# Recognition of a DUF3892 domain by a nanobody

Target, a DUF3892 domain-containing protein from Gammaproteobacteria: MEDFYISAIKMDSNNQHIEFVKVHENLGKKIGPGTVNSRAFVGELIRKGKAEFKTITYNKEKKSWSVGAKVEVMTDDFITTDPNKTKHDNLGNLPTFI

Starting nanobody (VHH): QVQLVESGGGLVQPGGSLRLSCAASGFTFSDHAMTWVRQAPGKGPEWIAVIFRKGSTYRTDSTKGRFTISRDNAKNTLYLQMTSLKPEDTALYYCAKGFAIYPDPKYRGPGTQVTVSS

In silico complex, binder last:
Amino acid sequence: MEDFYISAIKMDSNNQHIEFVKVHENLGKKIGPGTVNSRAFVGELIRKGKAEFKTITYNKEKKSWSVGAKVEVMTDDFITTDPNKTKHDNLGNLPTFI
Amino acid sequence: QVQLVESGGGLVQPGGSLRLSCAASGFTFSDHAMTWVRQAPGKGPEWIAVIFRKGSTYRTDSTKGRFTISRDNAKNTLYLQMTSLKPEDTALYYCAKGFAIYPDPKYRGPGTQVTVSS
């Protein structure tokens, strides 16, 4: 099972879906640089059991990254760290990127 | 500094096969996923396949299983085996470091041209 982190999101123009995410490789002691990927592709990899994704946030005070929750894909192609919630994308407090 | 150099492209007839190579340097090749992407004239980039650092692969459905990604970590080299080539496969093919549909130019090579034509 391949491991990745998501650090940031970009919403679509209708503010309905996460369109893109910033993905980092898990290199063990450190994380790789962020790369842009589509939400749809991330969801497909999760659905097919090809990769596991967790959120990751940077703590400016500690100058370090904190690993968050596992990202799940819902039947309606939404991605969420809270699968008990309803049908929209929800990766918590992740910042947006341009 | 990341360096990726693709090779193995060229002119091939429909139904033919090609094996593309991507020589990597400037990073620890075995630590990273690697990706093939293609871009036809006048079109946006199209993701083809990824091979993850632990060896699993995933490829686009659009090539109908005709292309196979592989890697040789001892040689720092990524491969794309293409079979049953069609004119629609004509494109610039480039490799990229990492798992990315839209690779940063700093993390991709200049590409190798594949032209499928009678």
């Amino acid at each position: 099972m391949e491991d990745f982190y998501i650090s940031a999101i970009k919403m679509d123009s209708n503010n309905q879906h996460i369109e893109f995410v910033k993905v980092h490789e898990n290199l063990g002691k450190k994380i790789g640089p962020g790369t842009v990927n589509s939400r749809a592709f991330v969801g497909e990899l999760i659905r097919k059991g090809k990769a596991e994704f967790k959120t990751i946030t940077y703590n400016k005070e500690k100058k370090s990254w904190s690993v968050g929750a596992k990202v799940e894909v819902m039947t309606d192609d939404f991605i969420t760290t809270d699968p008990n919630k309803t049908k929209h994308d929800n990766l918590g407090n992740l910042p947006t990127f341009i | 500094q990341v360096q990726l150099v693709e090779s193995g492209g060229g002119l091939v007839q429909p139904g033919g096969s090609l094996r593309l190579s991507c020589a990597a340097s400037g990073f620890t090749f075995s630590d990273h996923a690697m990706t093939w992407v293609r871009q036809a004239p006048g079109k946006g980039p199209e993701w083809i396949a990824v091979i993850f650092r632990k060896g699993s692969t995933y490829r686009t459905d659009s090539t109908k299983g005709r292309f196979t990604i592989s890697r040789d970590n001892a040689k720092n080299t990524l491969y794309l085996q293409m079979t049953s080539l069609k004119p629609e496969d004509t494109a610039l093919y480039y490799c990229a470091k990492g798992f990315a549909i839209y690779p940063d130019p700093k993390y991709r090579g200049p590409g190798t041209q594949v032209t499928v034509s009678s």

The target site combined a hydrophobic patch (F4, V23, F41, L45), a strand running from T35 to S38, and the acidic residues E2, D3 and E25. The binder's CDR3 met the patch and the strand, CDR1 faced E25, and CDR2 reached from the target's N-terminus to the helix bearing E44 and K48. Numbering is sequential along each chain and follows no antibody scheme.

All structures and outcomes were computed, and none was confirmed by experiment.

## 1. A33S and F99P

Introducing A33S and F99P into the binder raised its predicted affinity. In CDR1, serine kept the backbone hydrogen bond to target E25 and added one from its hydroxyl. In CDR3, proline gave up much of phenylalanine's reach across the patch but still met target F4 and N37. The new bond or a stiffer loop may have outweighed the lost packing. Both substitutions were carried forward.

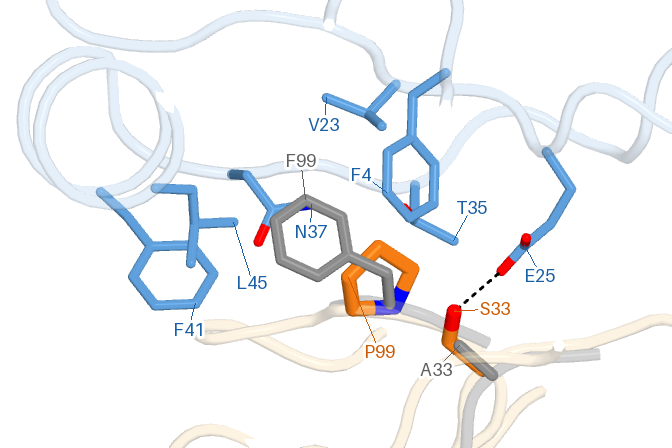
F99P and A33S are shown with old side chains gray, new ones orange, and target residues, including F4, E25 and N37, blue. These views use one predicted model apiece and draw its polar contacts as dashes; only those that persist from model to model count as bonds in the text.

## 2. S33K and G55N

Following S33K and G55N, the binder was predicted to bind much more weakly, and both were dropped. S33 had bonded to target E25, while G55 in CDR2 only grazed target E2. The candidate could not be placed reliably. Lysine's charge should suit these acidic surroundings, so its length may have been the difficulty, or the loop may have needed glycine's flexibility.

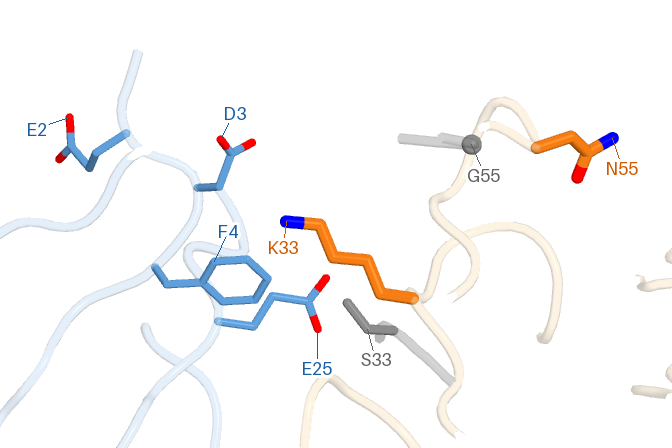
S33K and G55N are shown with target E2, D3, F4 and E25.

## 3. P99Y and Y102W

With P99Y and Y102W, the candidate was likely a far poorer binder than the best design so far, and it was set aside. These CDR3 positions had rested against target F4 and F20, respectively. No dependable complex emerged to explain the loss. Since phenylalanine had fitted at position 99, an aromatic ring alone seemed an insufficient reason.

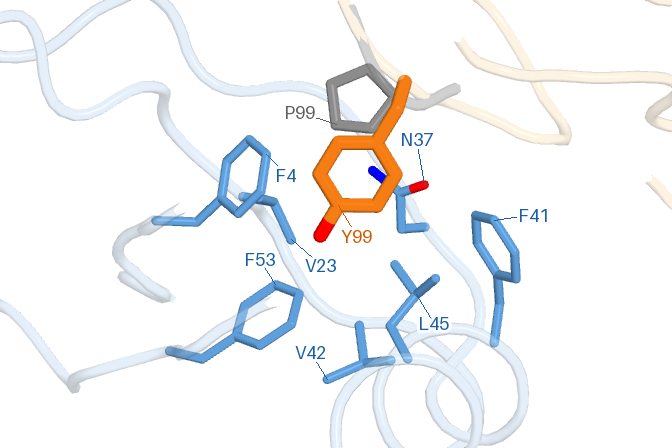
P99Y is shown among target residues including F4, V23, F41 and L45.

## 4. R53L and P99N

The R53L and P99N variant showed sharply reduced predicted binding and was rejected. Leucine could not supply the hydrogen bond from R53, in CDR2, to the backbone of target N26, and asparagine put a polar amide where proline had met target F4. Either might have been costly, but the binding geometry remained uncertain.

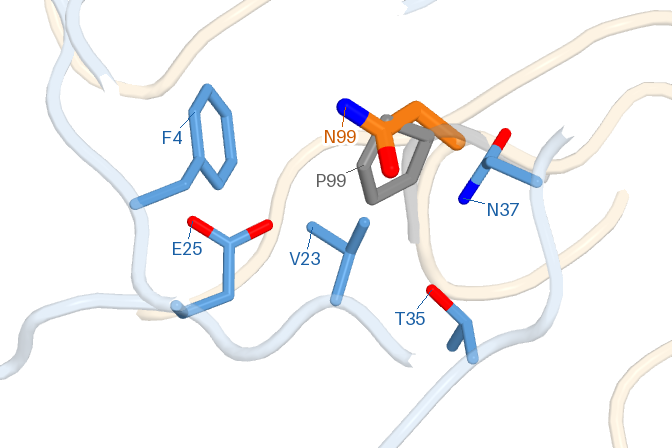
P99N, laid onto the earlier design's pose, is shown near target F4, V23 and N37.

## 5. D31A and G98L

For this binder, D31A with G98L was predicted to hinder binding. Alanine in CDR1 lost most of aspartate's contact with target L27. In CDR3, leucine pressed against target E25 and T35, where glycine had scarcely reached E25, and binder P99 gained target F41. A nonpolar group beside a carboxylate may have offset the extra packing. Neither substitution was kept.

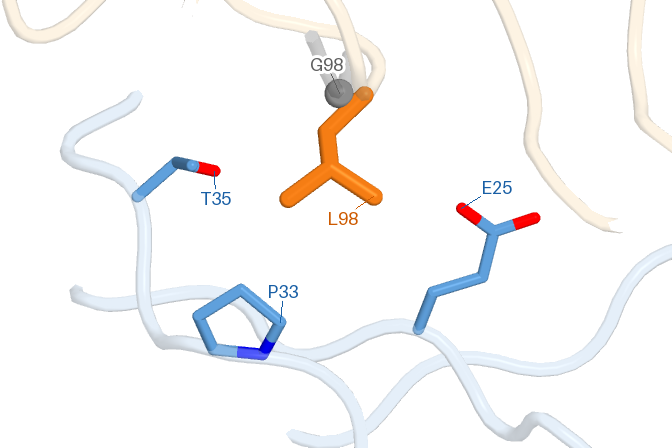
G98L is shown with target E25, P33 and T35.

## 6. R53N and Y102M

For predicted binding, R53N with Y102M was detrimental, and the pair was discarded. Methionine preserved tyrosine's contact with target F20, but the shorter asparagine lost arginine's bond to target N26. Nearby, binder F52 slipped from target E2 and L45, and binder K54 lost its backbone bond to E2, suggesting a loosened CDR2.

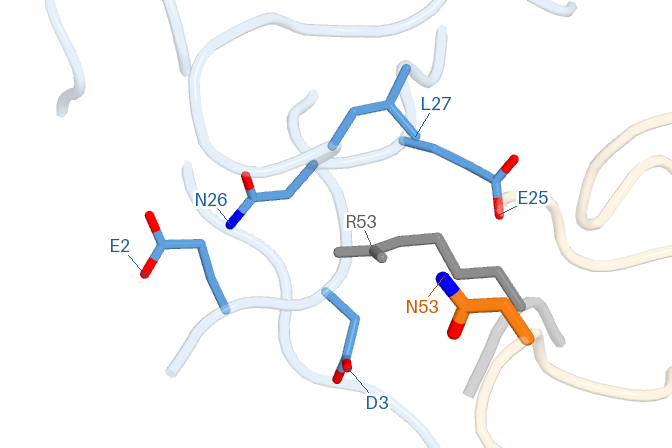
R53N is shown near target E2, E25, N26 and L27.

## 7. D31N and P99R

Introducing D31N and P99R greatly lowered the computed affinity, and neither was retained. The original residues had touched target L27 and F4, respectively, and their replacements yielded no trustworthy placement. A long, charged arginine at the hydrophobic patch was plausibly more disruptive than the modest change from acid to amide.

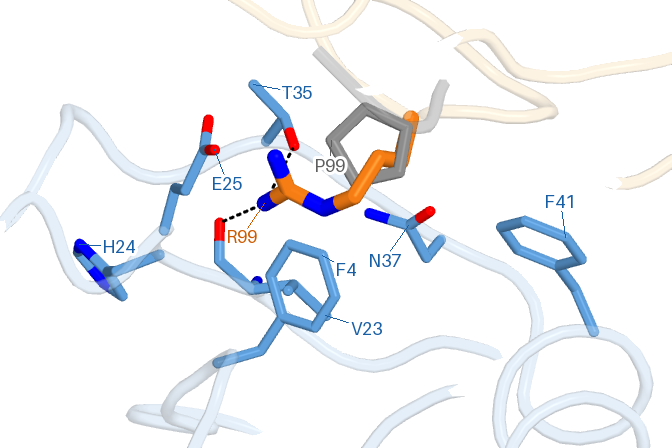
P99R is shown near target F4, V23, E25 and F41.

## 8. I101P and Y102F

Following I101P and Y102F in CDR3, the binder was predicted to bind more strongly. Proline surrendered isoleucine's backbone bond to target N37 and its packing against F41, and only skimmed the strand. Phenylalanine, lacking tyrosine's hydroxyl, kept target F20 and added S38. The contacts hardly explained the gain, though proline may have favored a useful loop shape. Both substitutions joined the best design so far.

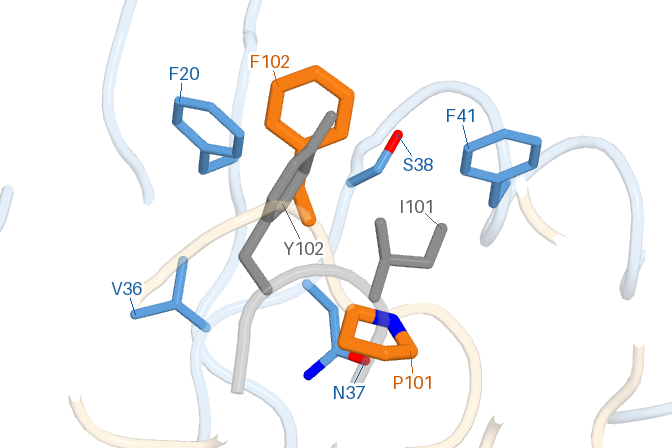
Y102F and I101P are shown with target F20, V36, N37, S38 and F41.

## 9. R53G and G98A

R53G and G98A likely made a much poorer binder than the best design so far, and were dropped. By now R53 formed a salt bridge with target E25, bonded to N26 and lay against L27. Glycine lost nearly all of this, and binder F52, K54 and S56 lost contacts with target E2. Position 98 stayed marginal to the interface, making the missing arginine the likelier cause.

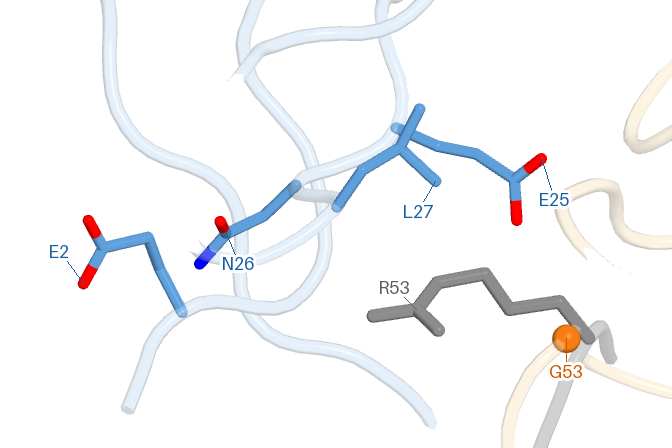
R53G is shown with target E2, E25, N26 and L27.

## 10. Y58S and Y107H

The Y58S and Y107H variant showed essentially unchanged predicted binding and was not adopted. Serine in CDR2 kept target K50 but lost tyrosine's contacts with E44, L45 and K48. In CDR3, position 107 left target T35, and F102 left target S38. New links to target K48, a backbone bond from binder R59 and a salt bridge from binder D61, may have compensated.

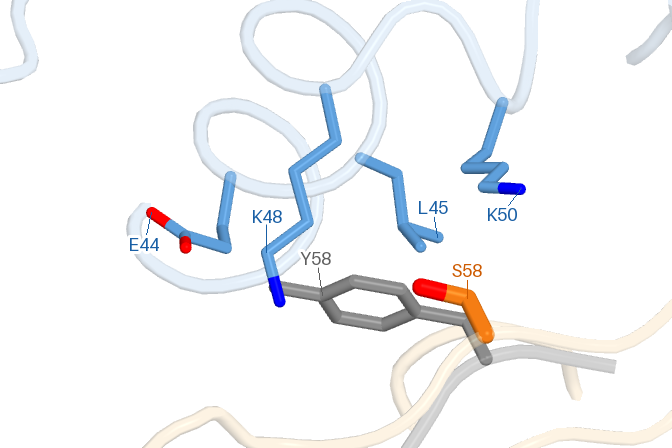
Y58S is shown with target E44, L45, K48 and K50.

## 11. D31A and F52N

D31A with F52N severely hindered modelled binding, and both were rejected. D31 had touched target L27, while the F52 ring in CDR2 lay among target E2, F4, L45 and K50. A small polar amide probably could not replace that broad nonpolar surface, although no reliable complex was available to check this.

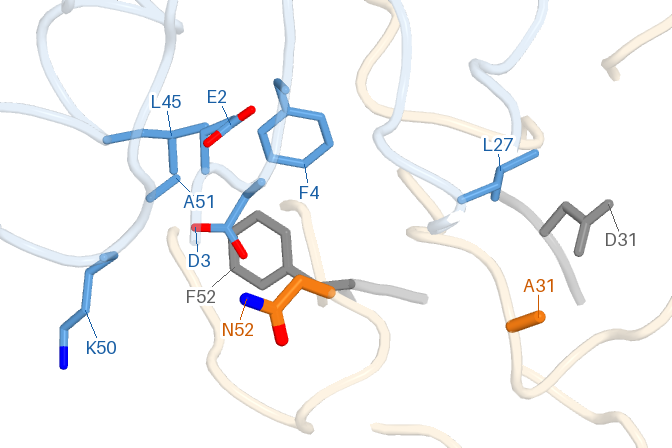
F52N and D31A are shown near target F4, L27, L45 and K50.

## 12. D31Y and A100G

As far as predicted binding went, D31Y with A100G was about neutral, and the design stayed as it was. Tyrosine maintained the contact with target L27. Glycine in CDR3 lost alanine's backbone bonds to target N37 and S38 and most of its contact with F41. Binder S56 gained a backbone bond to target E2, perhaps offsetting part of that loss.

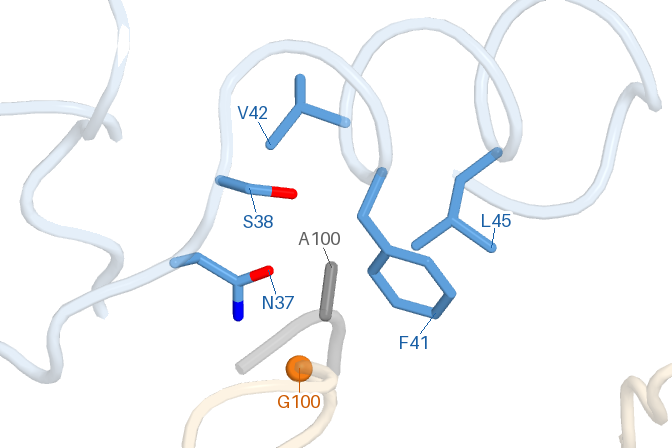
A100G is shown near target N37, S38 and F41.

## 13. H32M and S33R

Introducing H32M and S33R into CDR1 lowered the expected affinity steeply, and neither was kept. H32 had leaned on target P33, and binder S33 had bonded to target E25. No convincing arrangement was found. As with lysine earlier, a long cation may not have fitted where serine did.

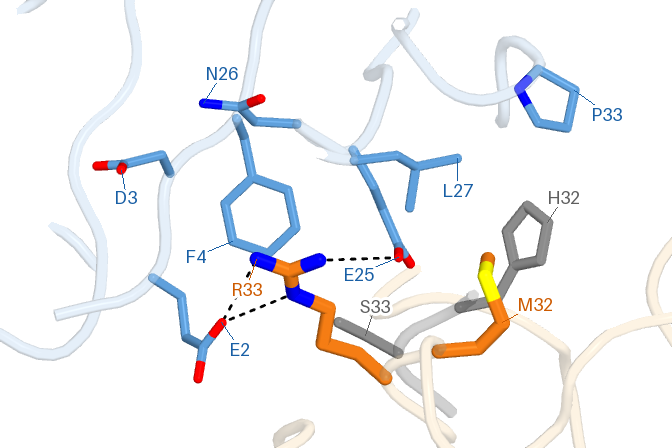
S33R and H32M are shown near target F4, E25, L27 and P33.

## 14. K97Q and F102M

Following K97Q and F102M in CDR3, the binder was predicted to bind more strongly, and both were carried forward. Glutamine touched target T35 as lysine had. Methionine kept target F20 and exchanged S38 for V36, with which it also formed a hydrogen bond between backbones. Binder F52 gained target A51. The flexible methionine may have let the loop settle against the strand, a pairing not gained in candidate 6, which lacked P101.

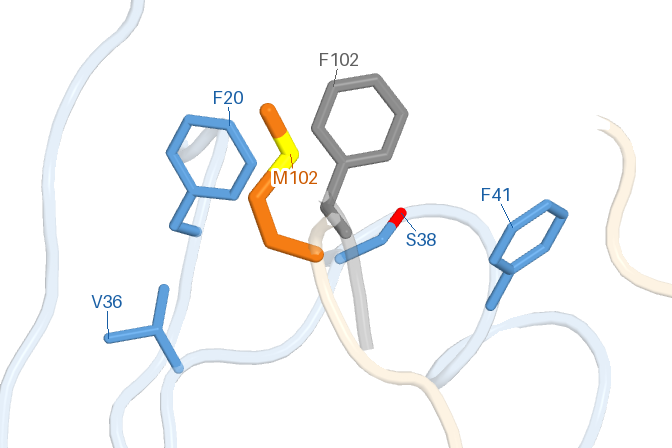
F102M is shown with target F20, V36, S38 and F41.

## 15. S56T and P99D

With S56T and P99D, the candidate was likely far poorer at binding than the best design so far, and it was discarded. Threonine in CDR2 lost serine's hydrogen bond to target E2. Aspartate abandoned proline's contacts with target F4, V23 and N37, perhaps because burying a carboxylate is costly. Binder F52 also lost target K50 and A51, and binder Q97 lost target T35.

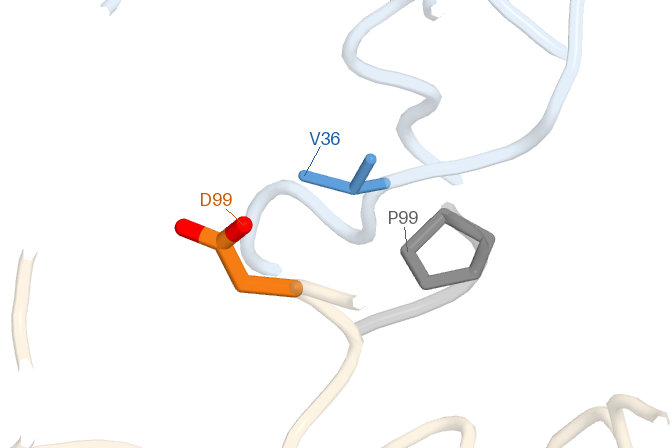
P99D is shown near target V36, with the old binder laid onto the new pose.

## 16. R53N and P99A

The R53N and P99A variant showed greatly reduced computed binding and was rejected. Asparagine forfeited arginine's hold on target E25, N26 and L27, and CDR2 again lost contacts with target E2. Alanine still met target F4 and N37 but no longer V23. New packing by binder H32, P101 and Y107 apparently could not make up the difference.

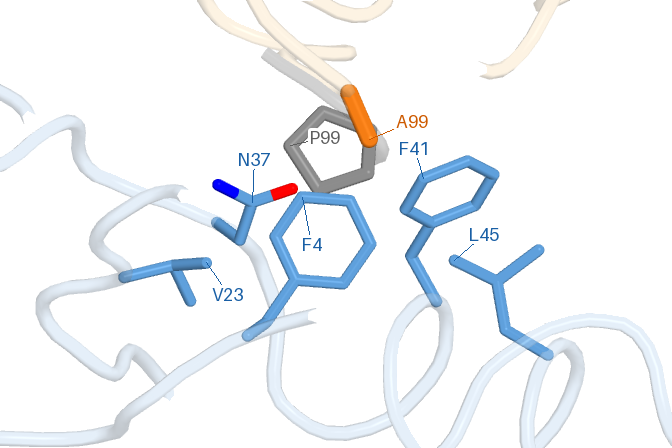
P99A is shown with target F4, V23, N37, F41 and L45.

## 17. T57V and P99K

T57V with P99K strongly hindered predicted binding, and both were dropped. Position 57 in CDR2 only brushed target K50, before and after. Lysine kept target F4 and V23, traded N37 for F41, and formed a salt bridge with E25. However, binder A100 lost its backbone bond to target S38, and binder F52 lost target K50 and A51. Accommodating lysine may have displaced both loops.

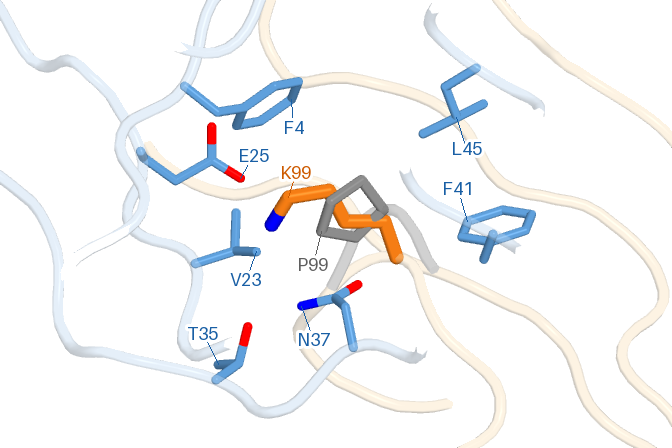
P99K is shown near target F4, V23, E25 and F41.

## 18. K54R and Q97K

For predicted binding, K54R with Q97K was roughly neutral, and neither was adopted. Arginine in CDR2 stayed against target E2 but lost lysine's salt bridge with D3. Position 97 touched target T35 either way. That its reversal was tolerated suggested, without proving, that methionine had supplied the gain in candidate 14.

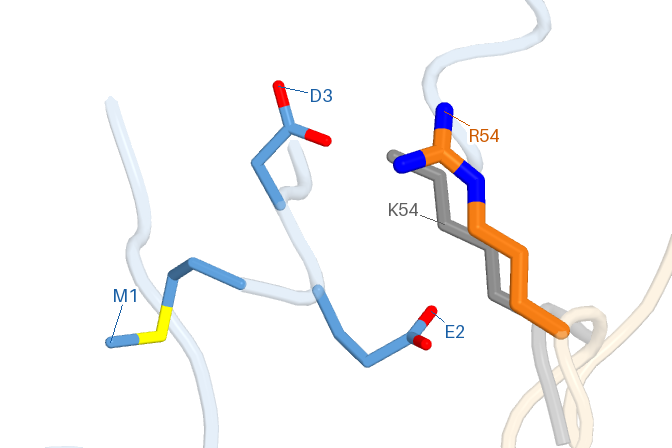
K54R is shown with target M1, E2 and D3.

## The final design

The best design overall was candidate 14: QVQLVESGGGLVQPGGSLRLSCAASGFTFSDHSMTWVRQAPGKGPEWIAVIFRKGSTYRTDSTKGRFTISRDNAKNTLYLQMTSLKPEDTALYYCAQGPAPMPDPKYRGPGTQVTVSS

It differed from the start by A33S, K97Q, F99P, I101P and Y102M. It was predicted to bind far better, with moderate confidence in the modelled interface.

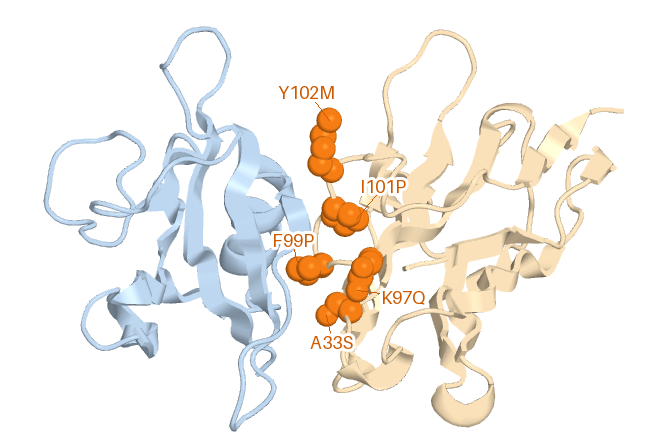
The final complex is shown with the target pale blue, the binder pale orange, and side chains that differ from the start as orange spheres.

## What the target asked of a binder

Because substitutions came in pairs, preferences at single positions remain inferences. In CDR3, the predictions favored a compact proline at 99 against target F4 and V23, a proline at 101, and a flexible hydrophobic residue at 102 beside target F20, with the loop's backbone bonded to the target strand. Around target E25, they favored a small hydrogen-bonding serine at binder position 33 and an arginine at 53, whose replacement repeatedly accompanied lost contacts with target E2. They also favored keeping an aromatic ring at 52 against target F4 and L45.

Binder positions 31, 54, 58, 97, 100 and 107 each tolerated a change in at least one pairing. The predictions disfavored candidates with long cations at 33, asparagine at 52, shorter residues at 53, anything tried in place of G98, or charged, polar or alanine replacements for P99. Even a new salt bridge did not improve predicted binding when neighboring packing and backbone bonds were lost.